Nanobody mutations against ribonuclease VapC

The site on ribonuclease VapC from a Chloroflexota bacterium mixes greasy helical surface with acidic side chains and arginine-rich loops. A binder has to cover the nonpolar parts while finding partners for any polar groups it buries. All structures and binding outcomes here come from computer prediction, and none is measured.

Target: MQNTAGVIVDTSVWVDYLRGRNSGRATPLAELINQRQAILCGIVLAEILNGVRSPQERLHLNDLLNALPYRETSRHTWLRAGELAHSLRSQGFPTPLSDLILAALALEHRCALLTYDRHFHRIPRLPLYQPA

Starting nanobody: QVQLQESGGGLVQAGGSLRLSCAASRSLLSGFLLNWYRQPPGMQRELVATIFSNGGTIYADSVKGRFTISRDRARNTVYLQMNSLKPEDTGVYYCNAFRLGRRGAGADHYWGQGTQVTVSS

Here is the predicted structure of the unmutated complex.
């Protein structure tokens, strides 16, 4: 079944792919890009750009990243991320807010999330992208 | 050090096709993003298409559905097939190879010298 809502892709998956590491985890991203289903969001964009050393590197990345499908992070998204953070901490599973904003955005847009991190399986009703 | 050389540009009537080639002087290793940029007359250079080392492709909205980027690893060559050309596609087309830097290493950036594409109405 085709995912028409798209797939939000975590920073570590993007970085792995951008550096050309041919891991099994990075392979699904090529297909998602070709299908226009790989979704970028603000926190991921910021994290990718924060990890570069040079202005030239930043310029090339910015050109490329601007060509991807994008979802804006709203005040509502941040509020939901805060609620998730409180809930998970209360259960004994403190989770970085940067991960929770991704989860909140995915839930808001009914997207799946492609990630390497096991933290996300604890988030209620969050679809995790399963390669075919 | 990598040298990139574009070819295949020229004058073409609107609606026509061209195929640009970019030959690399040596193997482009895993990790390079291979890009086509263009500079229209009097405008800034803009990204046209990208092909990732793992096969993903990205296109500018203005060329989507009309242009196809591809590569031949054995010949170290990147192609841009341009169909349904419009006068606004006129410009100098540049090949670019870019690899993101790691652990104290700078990024690798290589540019070709460009090839002119002119689309007449």
């Amino acid at each position: 079944m085709q995912n028409t809502a798209g797939v939000i892709v975590d920073t570590s998956v993007w970085v792995d792919y951008l550096r050309g590491r041919n891991s099994g985890r990075a392979t699904p991203l090529a297909e998602l890009i070709n299908q226009r289903q790989a979704i970028l969001c603000g926190i991921v964009l910021a994290e990718i750009l924060n990890g570069v050393r040079s202005p030239q590197e930043r310029l090339h990345l910015n050109d490329l990243l601007n060509a991807l499908p994008y979802r804006e992070t709203s005040r509502h998204t941040w509020l939901r991320a805060g609620e998730l953070a409180h809930s998970l901490r209360s259960q004994g599973f403190p989770t970085p807010l940067s991960d929770l904003i991704l989860a909140a955005l995915a839930l808001e847009h009914r997207c799946a999330l492609l990630t390497y991190d096991r933290h996300f399986h604890r988030i209620p009703r969050l679809p995790l992208y399963q390669p075919a | 050090q990598v040298q990139l050389q574009e070819s295949g540009g020229g004058l073409v009537q609107a609606g026509g096709s061209l195929r640009l080639s970019c030959a690399a002087s040596r193997s482009l290793l895993s990790g390079f993003l291979l890009n086509w940029y263009r500079q229209p007359p009097g405008m800034q250079r803009e990204l046209v298409a990208t092909i990732f080392s793992n096969g993903g492709t990205i296109y500018a909205d203005s060329v989507k559905g009309r242009f196809t980027i591809s590569r031949d690893r054995a010949r170290n060559t990147v192609y841009l097939q341009m169909n349904s050309l419009k006068p606004e596609d006129t410009g100098v087309y540049y090949c670019n190879a870019f690899r993101l830097g790691r652990r104290g290493a700078g990024a690798d950036h290589y540019w070709g010298q460009g090839t002119q594409v002119t689309v007449s109405s």

Numbering is sequential along each chain, with no antibody scheme applied. Mutations are always in the binder, and each variant is built on the incumbent, the best design so far.

With G104E in CDR3, predicted affinity stays where it was. The glycine only grazes target R53, and the glutamate finds no lasting partner, so a nearby opposite charge does not guarantee a salt bridge. The starting design remains the incumbent.

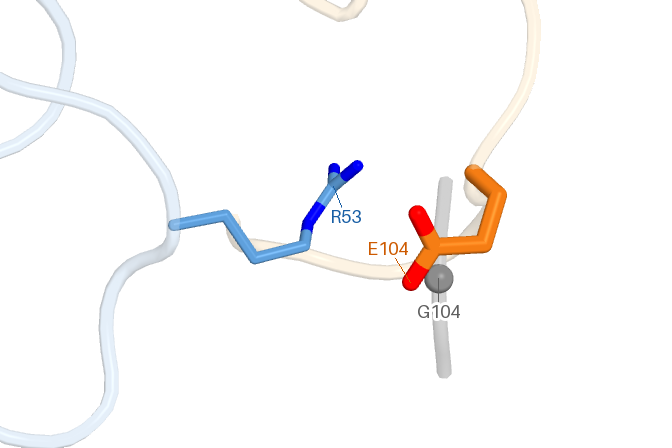
G104E near target R53, with the old side chain gray, the new one orange and target residues blue. Each close-up shows one of several predicted models, with close polar atoms joined by dashes; the description keeps to bonds found in a majority of the models.

The predicted binding call for F98L is a large loss. In CDR3, F98 rests against target E57, H60 and L61, whereas the leucine variant has no reliable binding pose. Leucine is also hydrophobic, which suggests that the size or flat face of the ring matters.

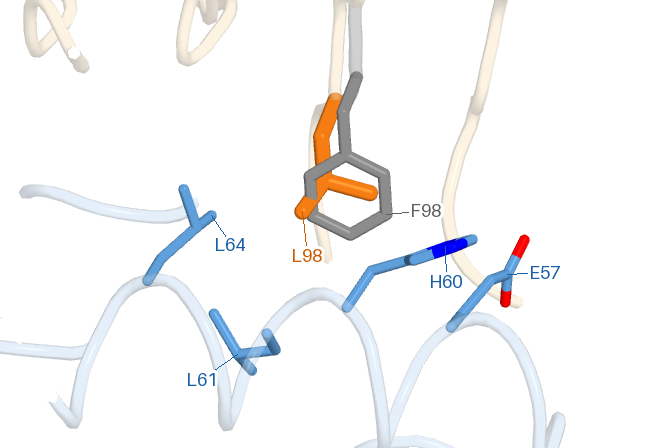
F98L with target E57, H60, L61 and L64.

The expected effect of G31V/F98L/A105E on affinity is strongly detrimental. Binder G31 in CDR1 brushes target L18, R19 and G20, and the backbone of binder A105 hydrogen-bonds to target R53. The variant cannot be placed with confidence. F98L alone does as much, so this says little about the other mutations.

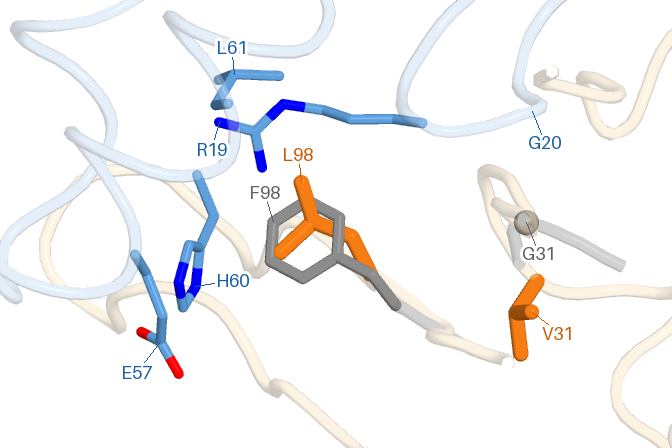
F98L and G31V with target R19, G20, E57, H60 and L61.

If you make I58P in CDR2, predicted binding goes down. Isoleucine lies against target L64, A67 and L68, while proline meets target I33 instead. Binder G55 gains a backbone hydrogen bond to target N34, but binder L100 loses target L61. The short, rigid proline probably covers the hydrophobic patch less well.

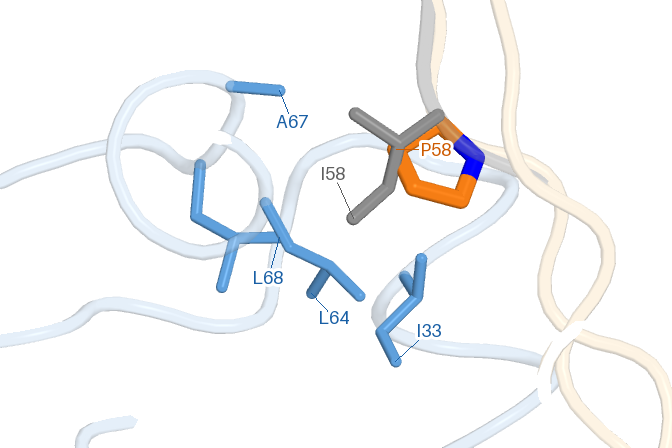
I58P with target I33, L64, A67 and L68.

On a quick pass, G101N/G106L seems to hurt modelled binding. The backbone hydrogen bond at binder 101 moves from target E57 to R19, and position 106 gives up its faint touch on target R53. Binder Y37 loses its hydrogen bond to target D63, and binder L100 leaves target R19. Replacing two glycines may reshape CDR3, though neither can be singled out.

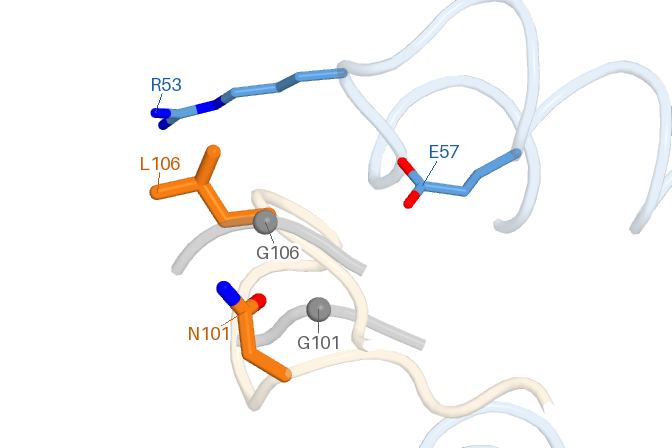
G101N and G106L with target R53 and E57.

Set against the incumbent, L33G/T57R is predicted to bind about the same. Glycine at binder 33 drops light contacts with target L18 and L64. Arginine at binder 57 keeps the backbone hydrogen bond to target N34 but loses threonine's side-chain bond, which therefore looks dispensable. Binder Y37, I58 and L100 also shed contacts at no evident cost. The incumbent stands.

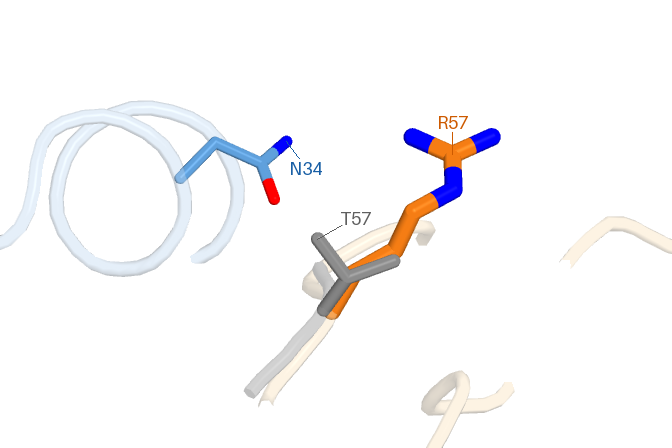
T57R with target N34.

With S53V/L100E/G104H, predicted affinity falls sharply. Binder S53 and G104 only skim the target, but L100 nestles among target L18, R19, E57 and L61. No dependable pose remains. A carboxylate forced against leucines and a glutamate is a plausible cause, though it is not tested alone.

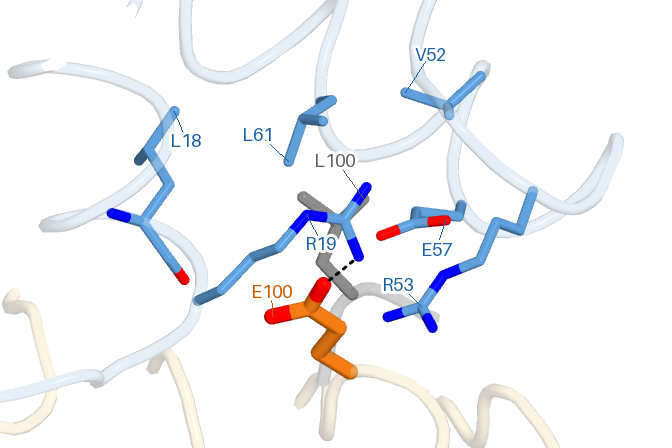
L100E with target L18, R19, V52, R53, E57 and L61.

The computed binding call for A105D is no change. Alanine's backbone hydrogen bond to target R53 disappears, and aspartate makes no steady contact. This part of CDR3 appears to contribute little, and the mutation is not kept.

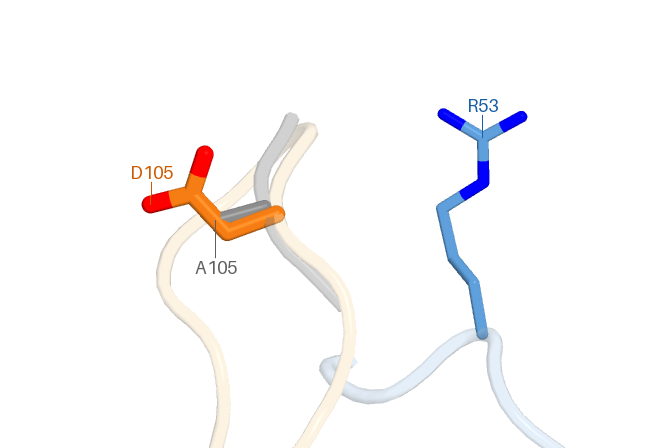
A105D with target R53.

The expected effect of F98R/H109Y on affinity is severely detrimental. It replaces the binder ring that lies on target E57, H60 and L61, along with the histidine against target Q56 and H60, and no trustworthy pose emerges. The result fits a need for phenylalanine at 98, although the tyrosine may share the blame.

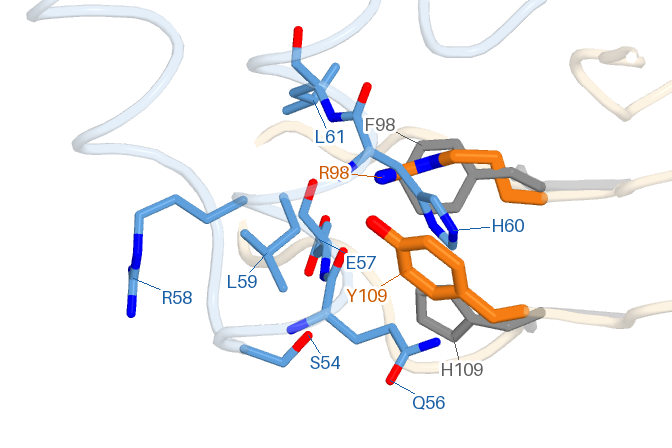
F98R and H109Y, laid onto the earlier design's pose, with target S54 and Q56 through L61.

If you make T50E/F98L, predicted binding goes far down. Binder T50 in CDR2 sits against target L64, and the variant finds no convincing pose. A charge would seem ill suited there, but F98L is enough to explain the result.

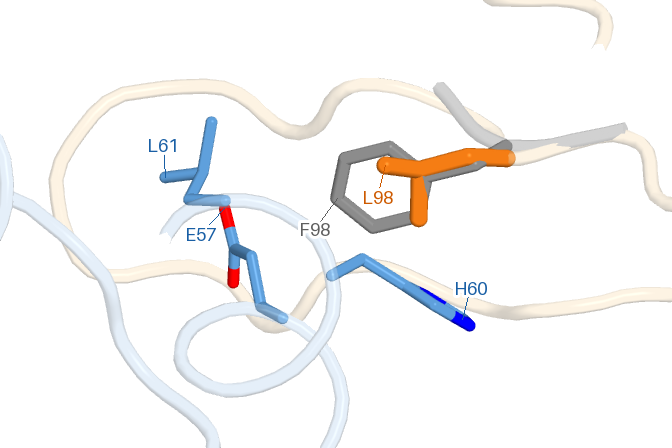
F98L, laid onto the earlier design's pose, with target E57, H60 and L61.

At first pass, G56L/G106A seems to hurt modelled binding badly. Binder G56 in CDR2 makes a backbone hydrogen bond to target Y17, G106 hardly reaches target R53, and the variant's pose is unresolved. Leucine may be too bulky for so close an approach, but the mutations are not separated.

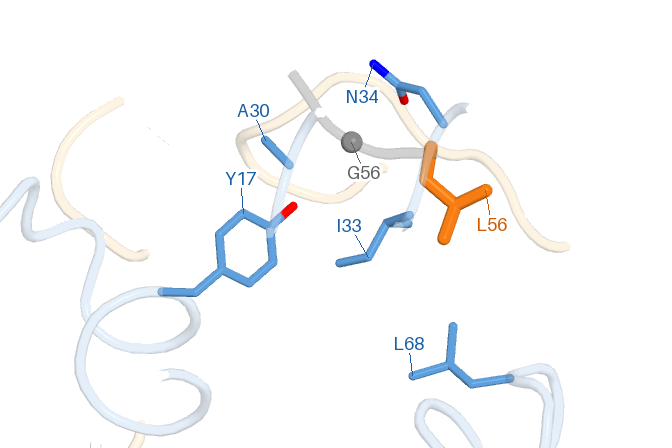
G56L with target Y17, A30, I33, N34 and L68.

Compared with the incumbent, G31S is predicted to bind tighter. Like glycine, serine only brushes target R19 and G20, and the changes lie mostly elsewhere. Binder L33 now meets target L18, binder N96 hydrogen-bonds to target H60, and binder R99 leans on target R19. Meanwhile binder Y37 and G56 lose their hydrogen bonds, and binder F52 leaves target L18. Serine may help indirectly by restricting the shape of CDR1. This variant becomes the incumbent.

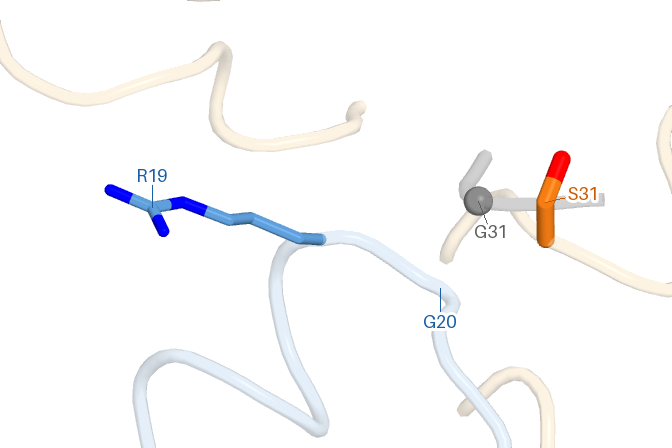
G31S with target R19 and G20.

With S30N/G56A, predicted affinity falls steeply. Binder S30 grazes target G20, and binder G56 now lightly touches target Y17, A30, I33 and N34. The variant has no credible pose, a result these slight contacts do not explain.

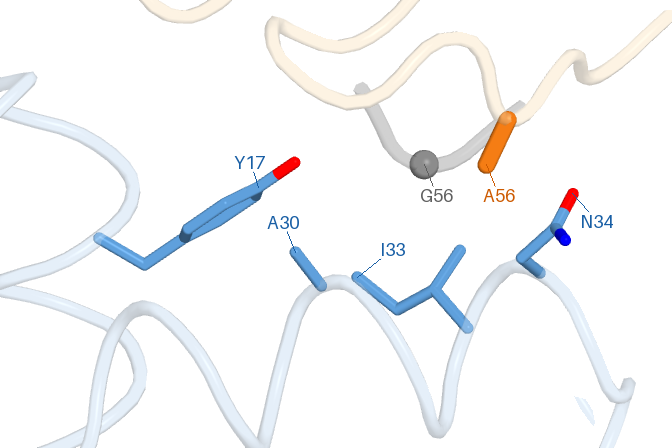
G56A with target Y17, A30, I33 and N34.

The predicted binding call for L28I/N54D/T57M is a gain. Binder N54 simply rests on target Y17, whereas aspartate also hydrogen-bonds to it and to the side chain and backbone of target T27, and contacts target A30. A carboxylate suits this cluster of donors and is the likeliest contributor, though it is not isolated. Binder 28 has no steady contact before or after, and M57 keeps only the backbone bond to target N34. Binder G55 gains a bond to N34 too, while binder L33 and N96 lose their recent contacts. All three mutations enter the incumbent.

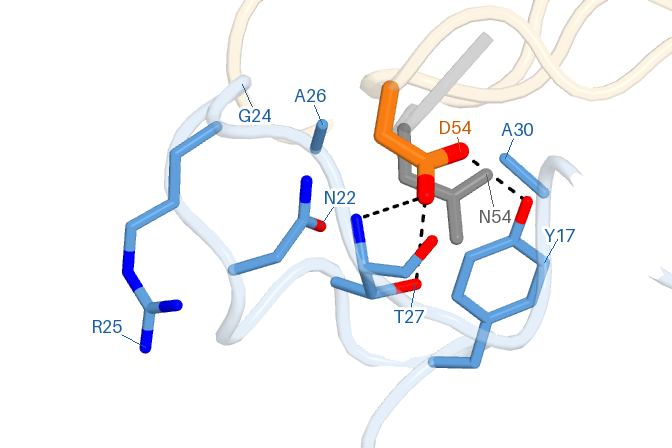
N54D with target Y17, N22, G24, R25, A26, T27 and A30.

The expected effect of S30N/H109S on affinity is beneficial. Binder 30 now pairs backbone to backbone with target G24, as either serine or asparagine, and binder 109 just brushes target E57 in both forms. The contacts do not reveal the source of the gain. Both mutations are carried forward.

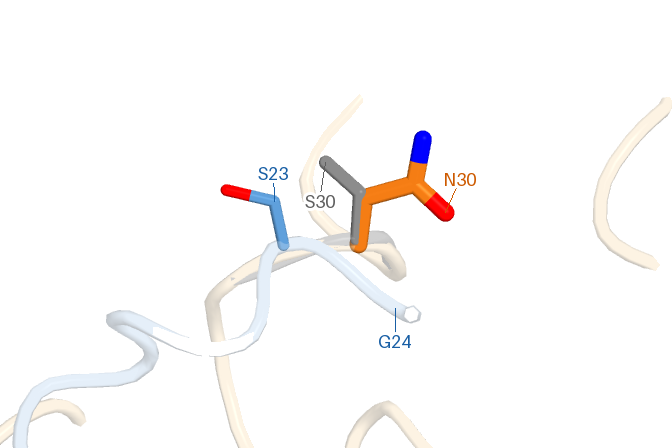
S30N with target S23 and G24.

If you make D54E/G101A, predicted binding stays put. The longer glutamate trades hydrogen bonds with target Y17 and T27 for one with target N22, while still lying against Y17 and T27 and reaching R25. Binder 101 keeps its backbone bond, now to target R19. New contacts from binder G56, R73 and A105 may offset the lost bonds. The incumbent is retained.

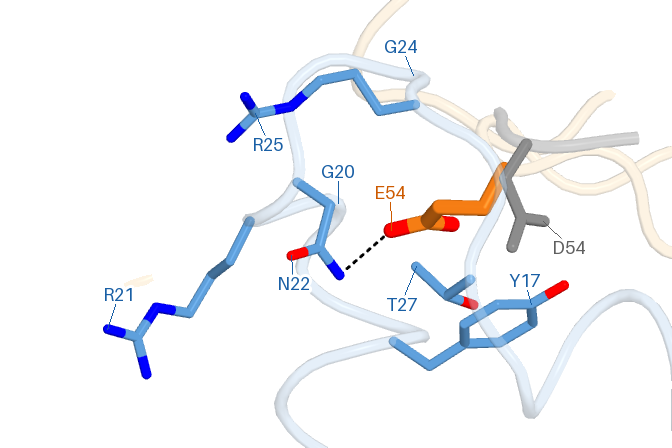
D54E with target Y17, G20, R21, N22, G24, R25 and T27.

A quick pass on L100A suggests serious harm to modelled binding. The leucine fits against target V15, L18 and R19, with a backbone-to-backbone hydrogen bond to L18. Alanine could in principle keep that bond, yet no reliable pose survives, which points to the large hydrophobic side chain as an anchor.

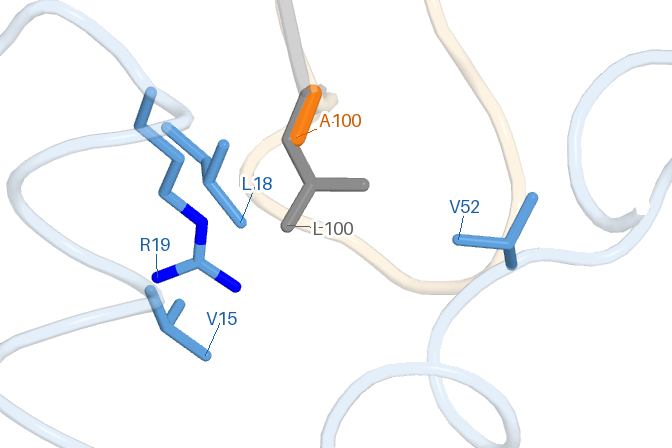
L100A, laid onto the earlier design's pose, with target V15, L18, R19 and V52.

Against the incumbent, G56A is predicted to bind tighter. Where glycine makes only glancing contact, alanine's methyl settles on target A30 and I33, plausibly filling a small hydrophobic gap. Binder L33 gains target L64, while binder G55 loses its bond to target N34 and binder I58 leaves target A67. The mutation is kept. S30N and G56A, unfavorable together earlier, now coexist, so their effect seems to depend on the surrounding sequence.

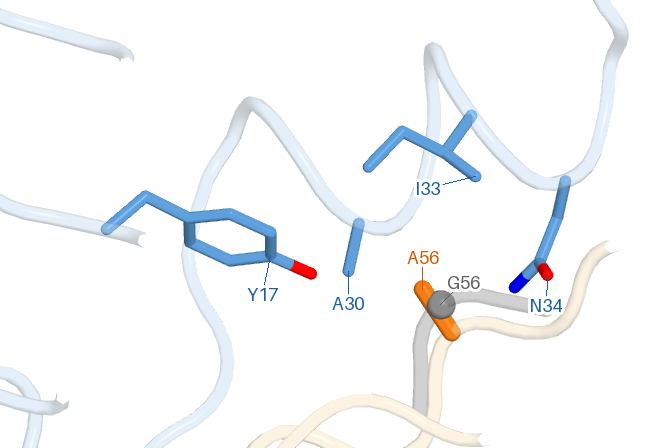
G56A with target Y17, A30, I33 and N34.

That variant is the best overall. It carries L28I/S30N/G31S/N54D/G56A/T57M/H109S, has a confidently modelled interface and is predicted to bind far better than the start.

Final nanobody: QVQLQESGGGLVQAGGSLRLSCAASRSILNSFLLNWYRQPPGMQRELVATIFSDGAMIYADSVKGRFTISRDRARNTVYLQMNSLKPEDTGVYYCNAFRLGRRGAGADSYWGQGTQVTVSS

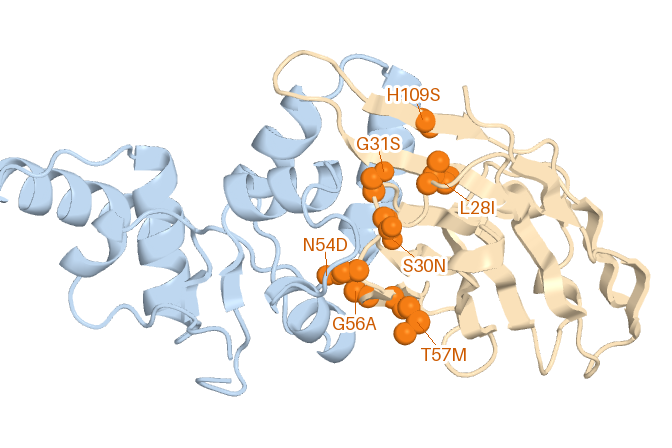
The final complex, with the target pale blue, the binder pale orange and side chains that differ from the start as orange spheres.

For this target, the predictions favor hydrophobic anchors with well-placed polar groups beside them. CDR3 is best served by an aromatic F98 on target L61 and a full-sized L100 against target V15, L18 and R19. Binder L33, L47, T50, F52 and I58 gather around target L64, and framework Y37 and W111 cover target H60. An acidic residue at binder 54 suits the donors around target Y17 and T27. In the final setting, a small methyl at binder 56 suits target A30 and I33. Serine is preferred to glycine at binder 31, while positions 30 and 57 hydrogen-bond through their backbones and tolerate different side chains.

The predictions disfavor shrinking F98 or L100 and placing proline at 58. Less certainly, since those mutations come in combinations, they disfavor charge at either anchor and bulk at 56. Acidic residues at 104 or 105, near target R53, bring no expected benefit.